The starting design is an antibody Fv directed at a DUF5666 domain-containing protein. Both the structures and the binding outcomes described here are computed, not measured.

Target sequence: MAFALAGFGPIGGQSAAGNLPAQYVYTSTDANSAIDASGYFNEVSGTLNVGDIIQVHGATGGTRTVTNHVVVSNASGVVDVSDGTVVAVVTDSD

Starting design: VH: QVQLQQSGPRLVRPSQTLSLTCAISGDSISSSDAFWSWIRQSPSRGLEWLGRTYLGNMRIDDYAVSVKSRITVNPDTSRNQFTLQLNSVTPEDTALYYCARRLLPYDYSKYYFDYWGQGTLVTVSS VL: QSALTQPASVSGSPGQSITISCTGTSSDIGRYNYVSWYQQHPDKAPKVLLYEDSKRPSGVSSRFSGSKSGNTASLTISGLQAEDQADYHCSSYALGSFYVFGGGTKLTVL

Numbering is sequential along each chain. Heavy F35, Y54, I60 and L104 surround target L5, a helical residue. Heavy N57 hydrogen-bonds to the backbone of target A6 and F8, while heavy M58 lies against target strand residues F8, P10 and Y24. Heavy R52 and R102 form salt bridges with target loop residue E43, and light L95 rests on target V78.

## Variant 1

For this binder, heavy L104T + heavy Y108E + light L95G is predicted to help binding. In CDR-H3, threonine keeps leucine's contact with target L5, while glutamate gives up tyrosine's contact with target E43. In CDR-L3, glycine leaves target V78, and neighbouring light G96 gains a backbone hydrogen bond to target G77, perhaps because the loop can approach more closely. This variant becomes the working design.

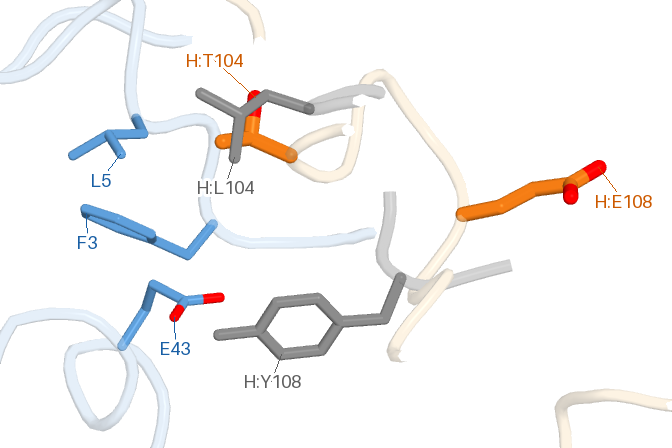
Heavy Y108E + L104T near target F3, L5 and E43, with old side chains gray, new ones orange and target residues blue. These views use one predicted model apiece and draw its polar contacts as dashes; only those that persist from model to model count as bonds in the text.

## Variant 2

Versus the working design, the heavy S32K + N57Y + M58A variant is probably a far weaker binder. The edits replace the CDR-H1 serine against target A6, the CDR-H2 asparagine that bonds to the target backbone, and the methionine covering the strands. No reliable pose emerges to separate their effects.

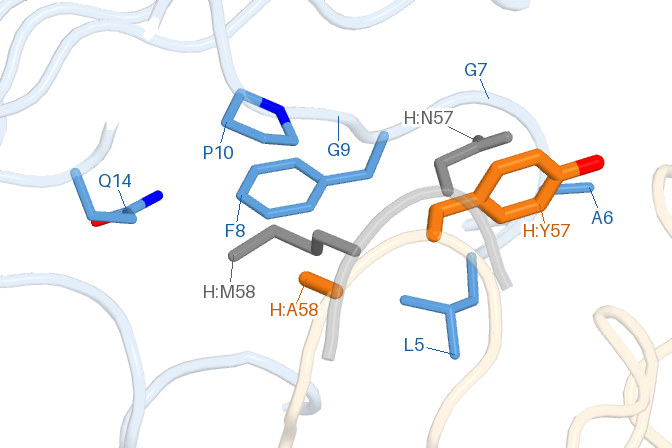
Heavy N57Y + M58A near target A6, F8 and P10.

## Variant 3

If edited by heavy S32R + M58D, the binder is expected to bind much less strongly. Its placement is uncertain, but aspartate plausibly suits the largely nonpolar surface of target F8, P10 and Y24 less well than methionine.

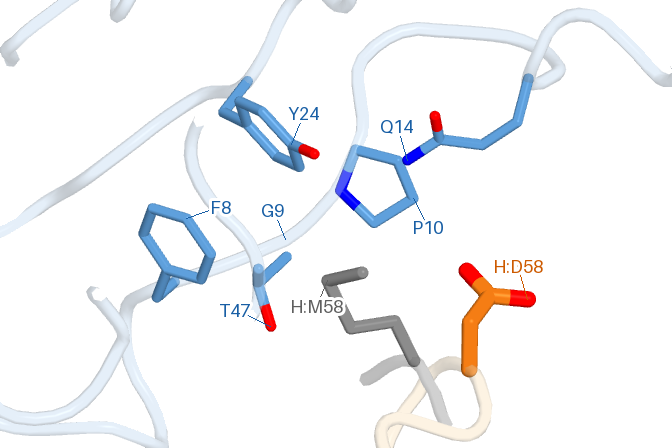
Heavy M58D, laid onto the earlier pose, near target F8, P10 and Y24.

## Variant 4

Heavy R102H + light Y93N is predicted to hinder binding greatly. Neither new residue holds a target contact, and the salt bridges to target E43 vanish from both heavy 102 and the unedited heavy R52. Shorter, mostly neutral histidine seems a poor substitute for arginine, and new hydrogen bonds from light S97 do not compensate.

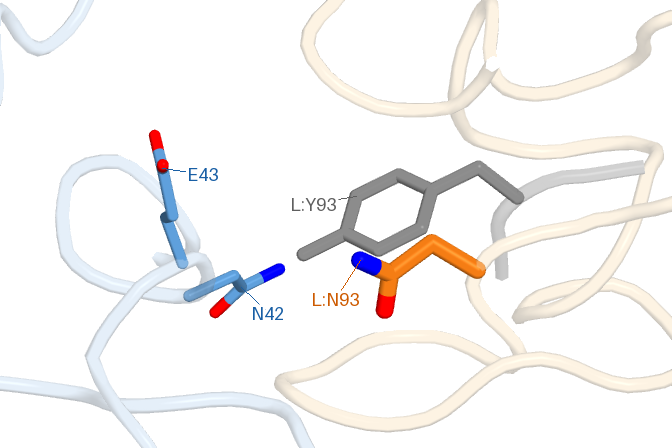
Light Y93N near target N42 and E43.

## Variant 5

Compared with the working design, heavy Y111M + light G95D probably binds about equally well. Methionine sits closer against target E43, aspartate reaches target V78, and the backbone bond of light G96 moves from target G77 to S76. Gains and losses appear to cancel, and the edits are not kept.

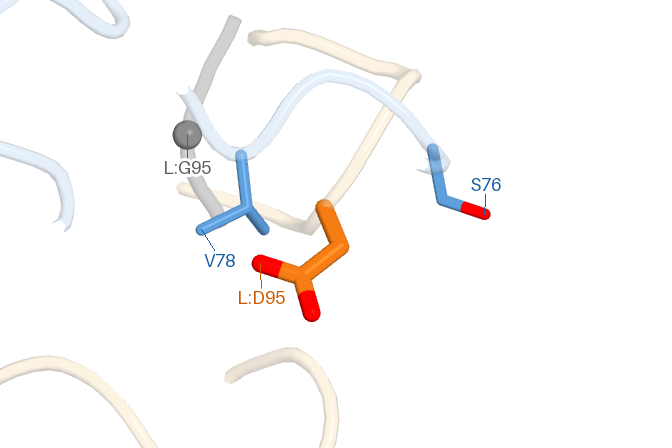
Light G95D near target S76 and V78, with the old binder laid onto the new pose.

## Variant 6

With heavy T104A + heavy Y111D + light G95D, modelled binding is much weaker. The pose shifts, heavy 104 loses target L5, and heavy 111 no longer grazes target E43. Since light G95D is tolerated in variant 5, the heavy edits are likelier causes, possibly through lost packing and repulsion between aspartate and target E43.

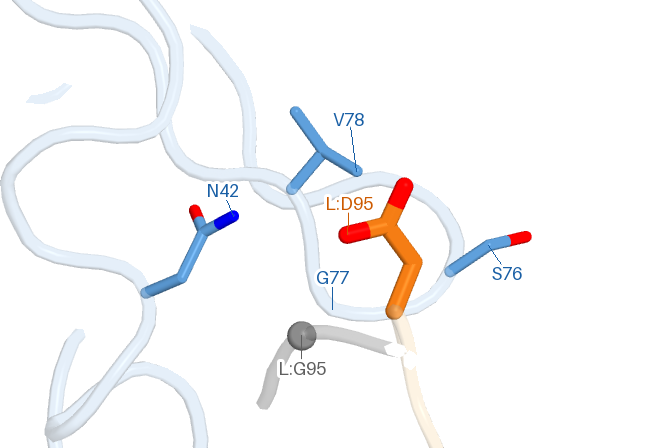
Light G95D near target N42, S76, G77 and V78.

## Variant 7

Heavy F35W + R52S + Y54A is predicted to hinder binding. Tryptophan retains phenylalanine's contacts with target L5 and E43, but serine loses arginine's salt bridge and hydrogen bond to target E43, and alanine scarcely reaches target L5. These CDR-H2 losses probably outweigh the packing gained nearby.

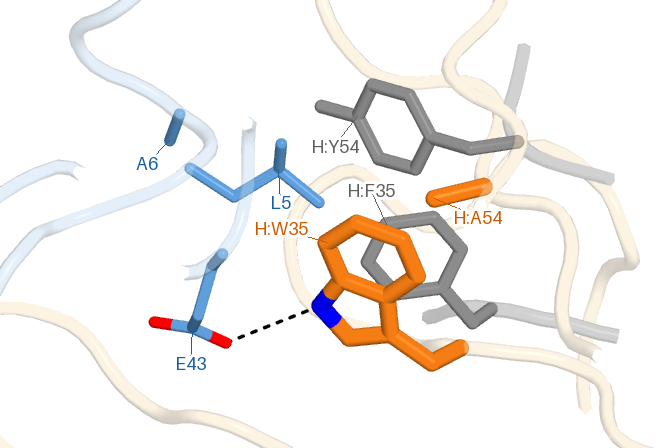
Heavy F35W + Y54A near target L5, A6 and E43.

## Variant 8

Against the working design, heavy S32R + Y54W is probably a much weaker binder. Both edits enlarge side chains that lie against the target helix at L5 and A6. Crowding is possible, but there is no dependable pose to show it.

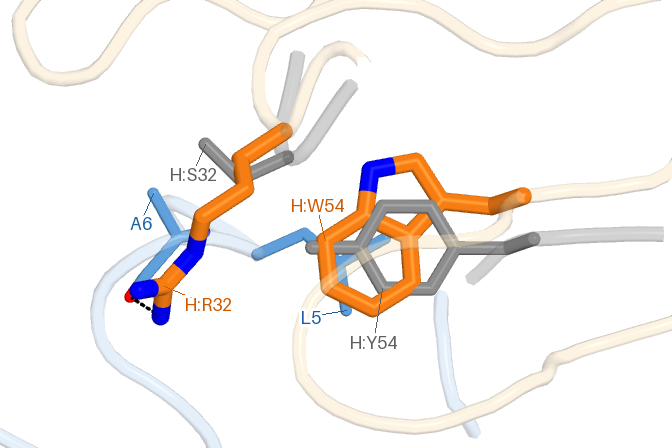
Heavy S32R + Y54W near target L5 and A6.

## Variant 9

Given heavy S32N + heavy N57W + light Y93N, the binder is expected to bind far less strongly. Both new asparagines lose touch with the target. Tryptophan leans on target A6 without the backbone hydrogen bonds of heavy N57, suggesting that bulk does not replace them. Light G96 also loses its bond to target G77.

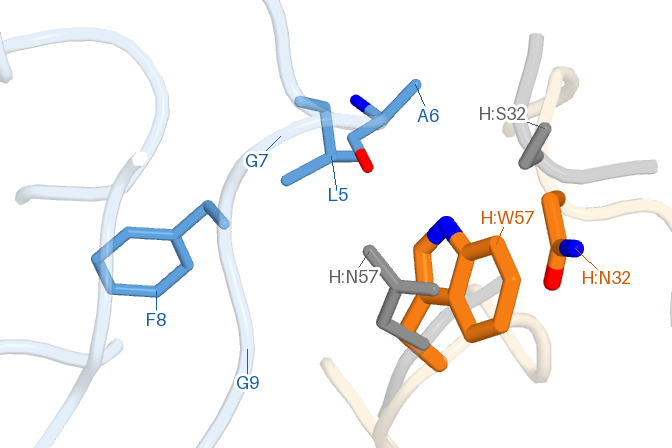
Heavy N57W + S32N near target A6, G7 and F8.

## Variant 10

For this binder, heavy F35V + Y106E is predicted to help binding. In CDR-H1, valine only brushes target L5 and E43, where phenylalanine sat firmly, while the CDR-H3 glutamate meets target A4 more fully than tyrosine did. Heavy Y54 gains a hydrogen bond to the target A6 backbone, perhaps because the smaller valine lets the helix settle. Both edits join the working design.

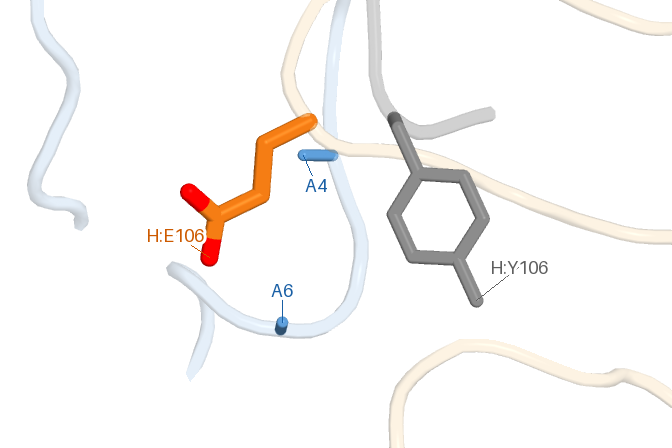
Heavy Y106E near target A4 and A6.

## Variant 11

Versus the updated working design, heavy R52N + light R31W is probably far weaker. Asparagine loses arginine's hold on target E43. In CDR-L1, tryptophan keeps neither the bond to the target S76 backbone nor the contact with target V78. Light-chain bonds to target N42 and G77 also lapse, and new neutral partners for target E43 apparently cannot compensate.

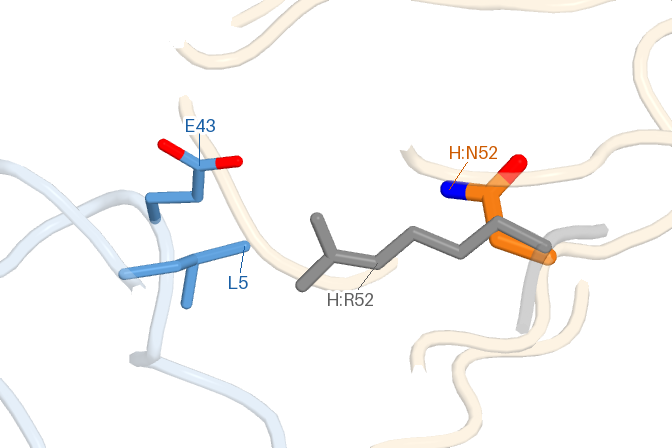
Heavy R52N near target L5 and E43.

## Variant 12

If edited by heavy S109T + light G95L + light G96E, the binder is expected to bind much less strongly. Threonine bonds to the target F3 backbone, leucine covers target G77 and V78, and glutamate bonds to target S76. However, the backbone bonds of light G96 to target N42 and G77 disappear; they may depend on glycine's flexibility.

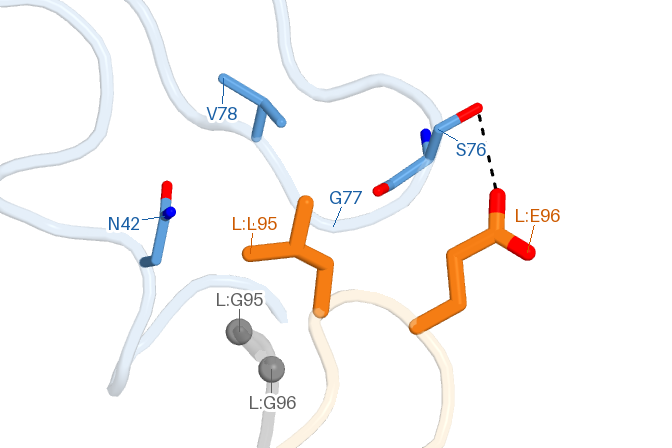
Light G96E + G95L near target N42, S76, G77 and V78, with the old binder laid onto the new pose.

## Variant 13

Heavy S32M + E106L + S109F is predicted to hinder binding. Methionine and phenylalanine make fuller contact than the serines with target A6 and A2, respectively, and leucine takes glutamate's place against target A4. These contacts do not explain the decline.

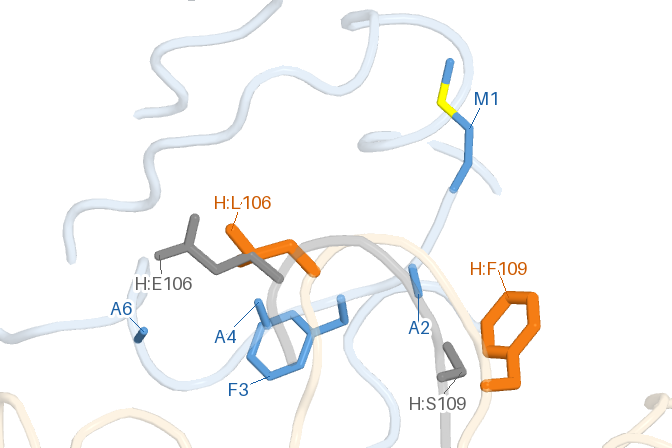
Heavy E106L + S109F near target A2, F3 and A4.

## Variant 14

Relative to the working design, heavy Y54D + light S97L is probably a far weaker binder. No trustworthy pose is obtained. Light S97 only skims target E43, so losing the tyrosine that engages target L5 and A6 seems the likelier cause.

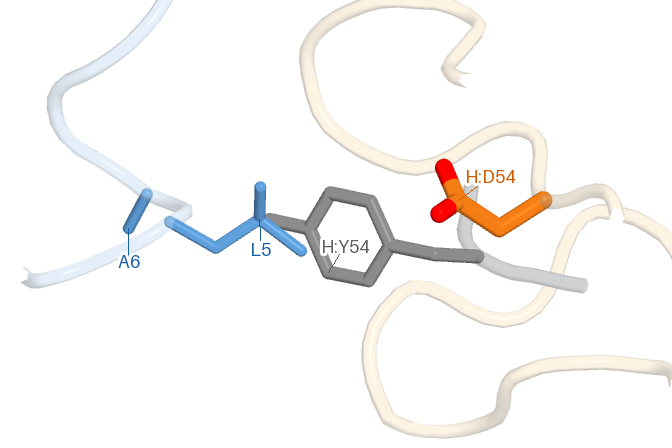
Heavy Y54D near target L5 and A6.

## Variant 15

With heavy T104P + heavy E108D + light S97D, computed binding is much weaker. Proline loses threonine's contact with target L5, and neither aspartate keeps the earlier faint contacts with target A2 and E43. Heavy E106 also leaves target A4, suggesting a reshaped CDR-H3, and light G96 loses its bond to target N42.

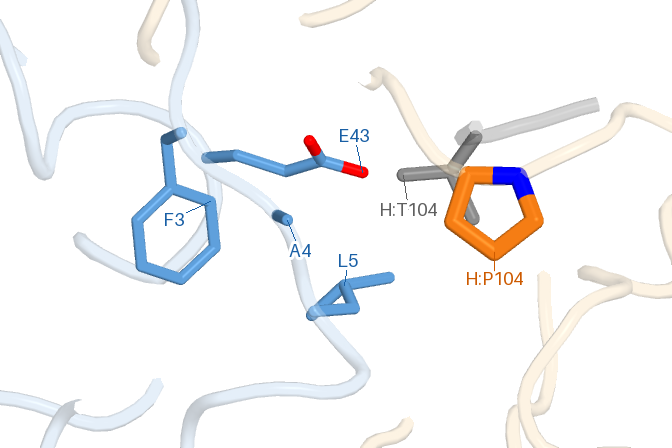
Heavy T104P near target A4, L5 and E43.

## Variant 16

Heavy V35Y + E106I is predicted to hinder binding severely. Tyrosine contacts target L5 and bonds to target E43, while isoleucine hardly reaches target A4. Heavy Y54 and light G96 lose their bonds to target A6 and N42, respectively, which suggests that a ring at heavy 35 disturbs the surrounding fit.

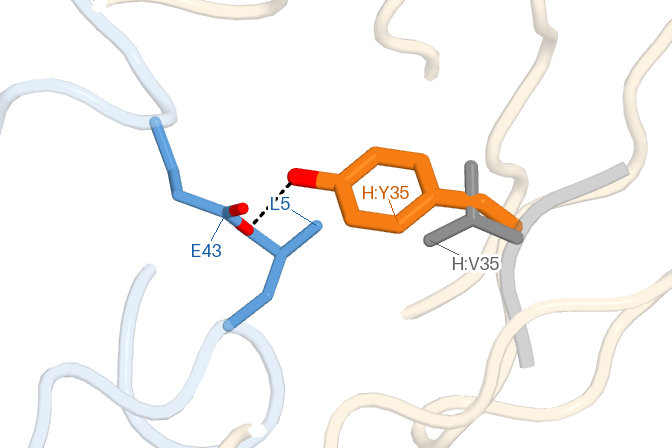
Heavy V35Y near target L5 and E43.

## Variant 17

Versus the working design, heavy Y54I + I60Q is probably a much weaker binder. Its position on the target is unresolved. Isoleucine cannot supply tyrosine's hydrogen bond to target A6, and glutamine may be too polar beside target L5, F8 and V44.

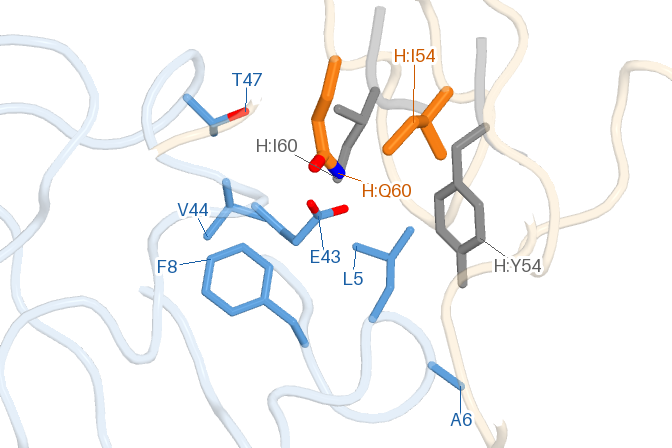
Heavy I60Q + Y54I near target L5, A6, F8 and V44.

## Final design

The best design combines variants 1 and 10, carrying heavy F35V + L104T + Y106E + Y108E and light L95G. It is predicted to bind far better than the start, with a confidently modelled interface.

Final sequence: VH: QVQLQQSGPRLVRPSQTLSLTCAISGDSISSSDAVWSWIRQSPSRGLEWLGRTYLGNMRIDDYAVSVKSRITVNPDTSRNQFTLQLNSVTPEDTALYYCARRLTPEDESKYYFDYWGQGTLVTVSS VL: QSALTQPASVSGSPGQSITISCTGTSSDIGRYNYVSWYQQHPDKAPKVLLYEDSKRPSGVSSRFSGSKSGNTASLTISGLQAEDQADYHCSSYAGGSFYVFGGGTKLTVL

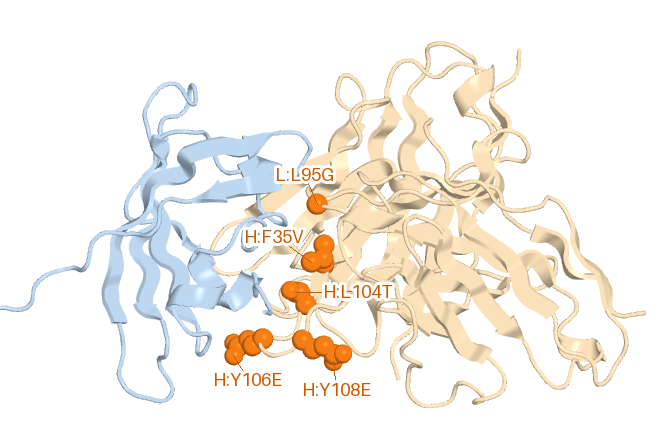
The whole final complex, with the target pale blue, the binder pale orange and side chains that differ from the start as orange spheres.

Because every variant combines edits, preferences at single positions are inferences. The predictions favor arginines at heavy 52 and 102 to pair with target E43. Along the target helix and strands, they favor tyrosine at heavy 54 for packing and hydrogen bonding, asparagine at heavy 57 to bond with the backbone, and nonpolar methionine at heavy 58. Small residues suit heavy 32 and 35, while threonine at heavy 104 and glutamate at heavy 106 meet target L5 and A4.

On the light chain, the predictions favor glycines at 95 and 96, where the backbone approaches target N42 and G77, supported by hydrogen bonds from light R31, Y32 and Y93. They disfavor replacing the interface arginines, adding bulk beside target L5 and A6, placing acids near target E43, and trading backbone hydrogen bonds for extra side-chain contact.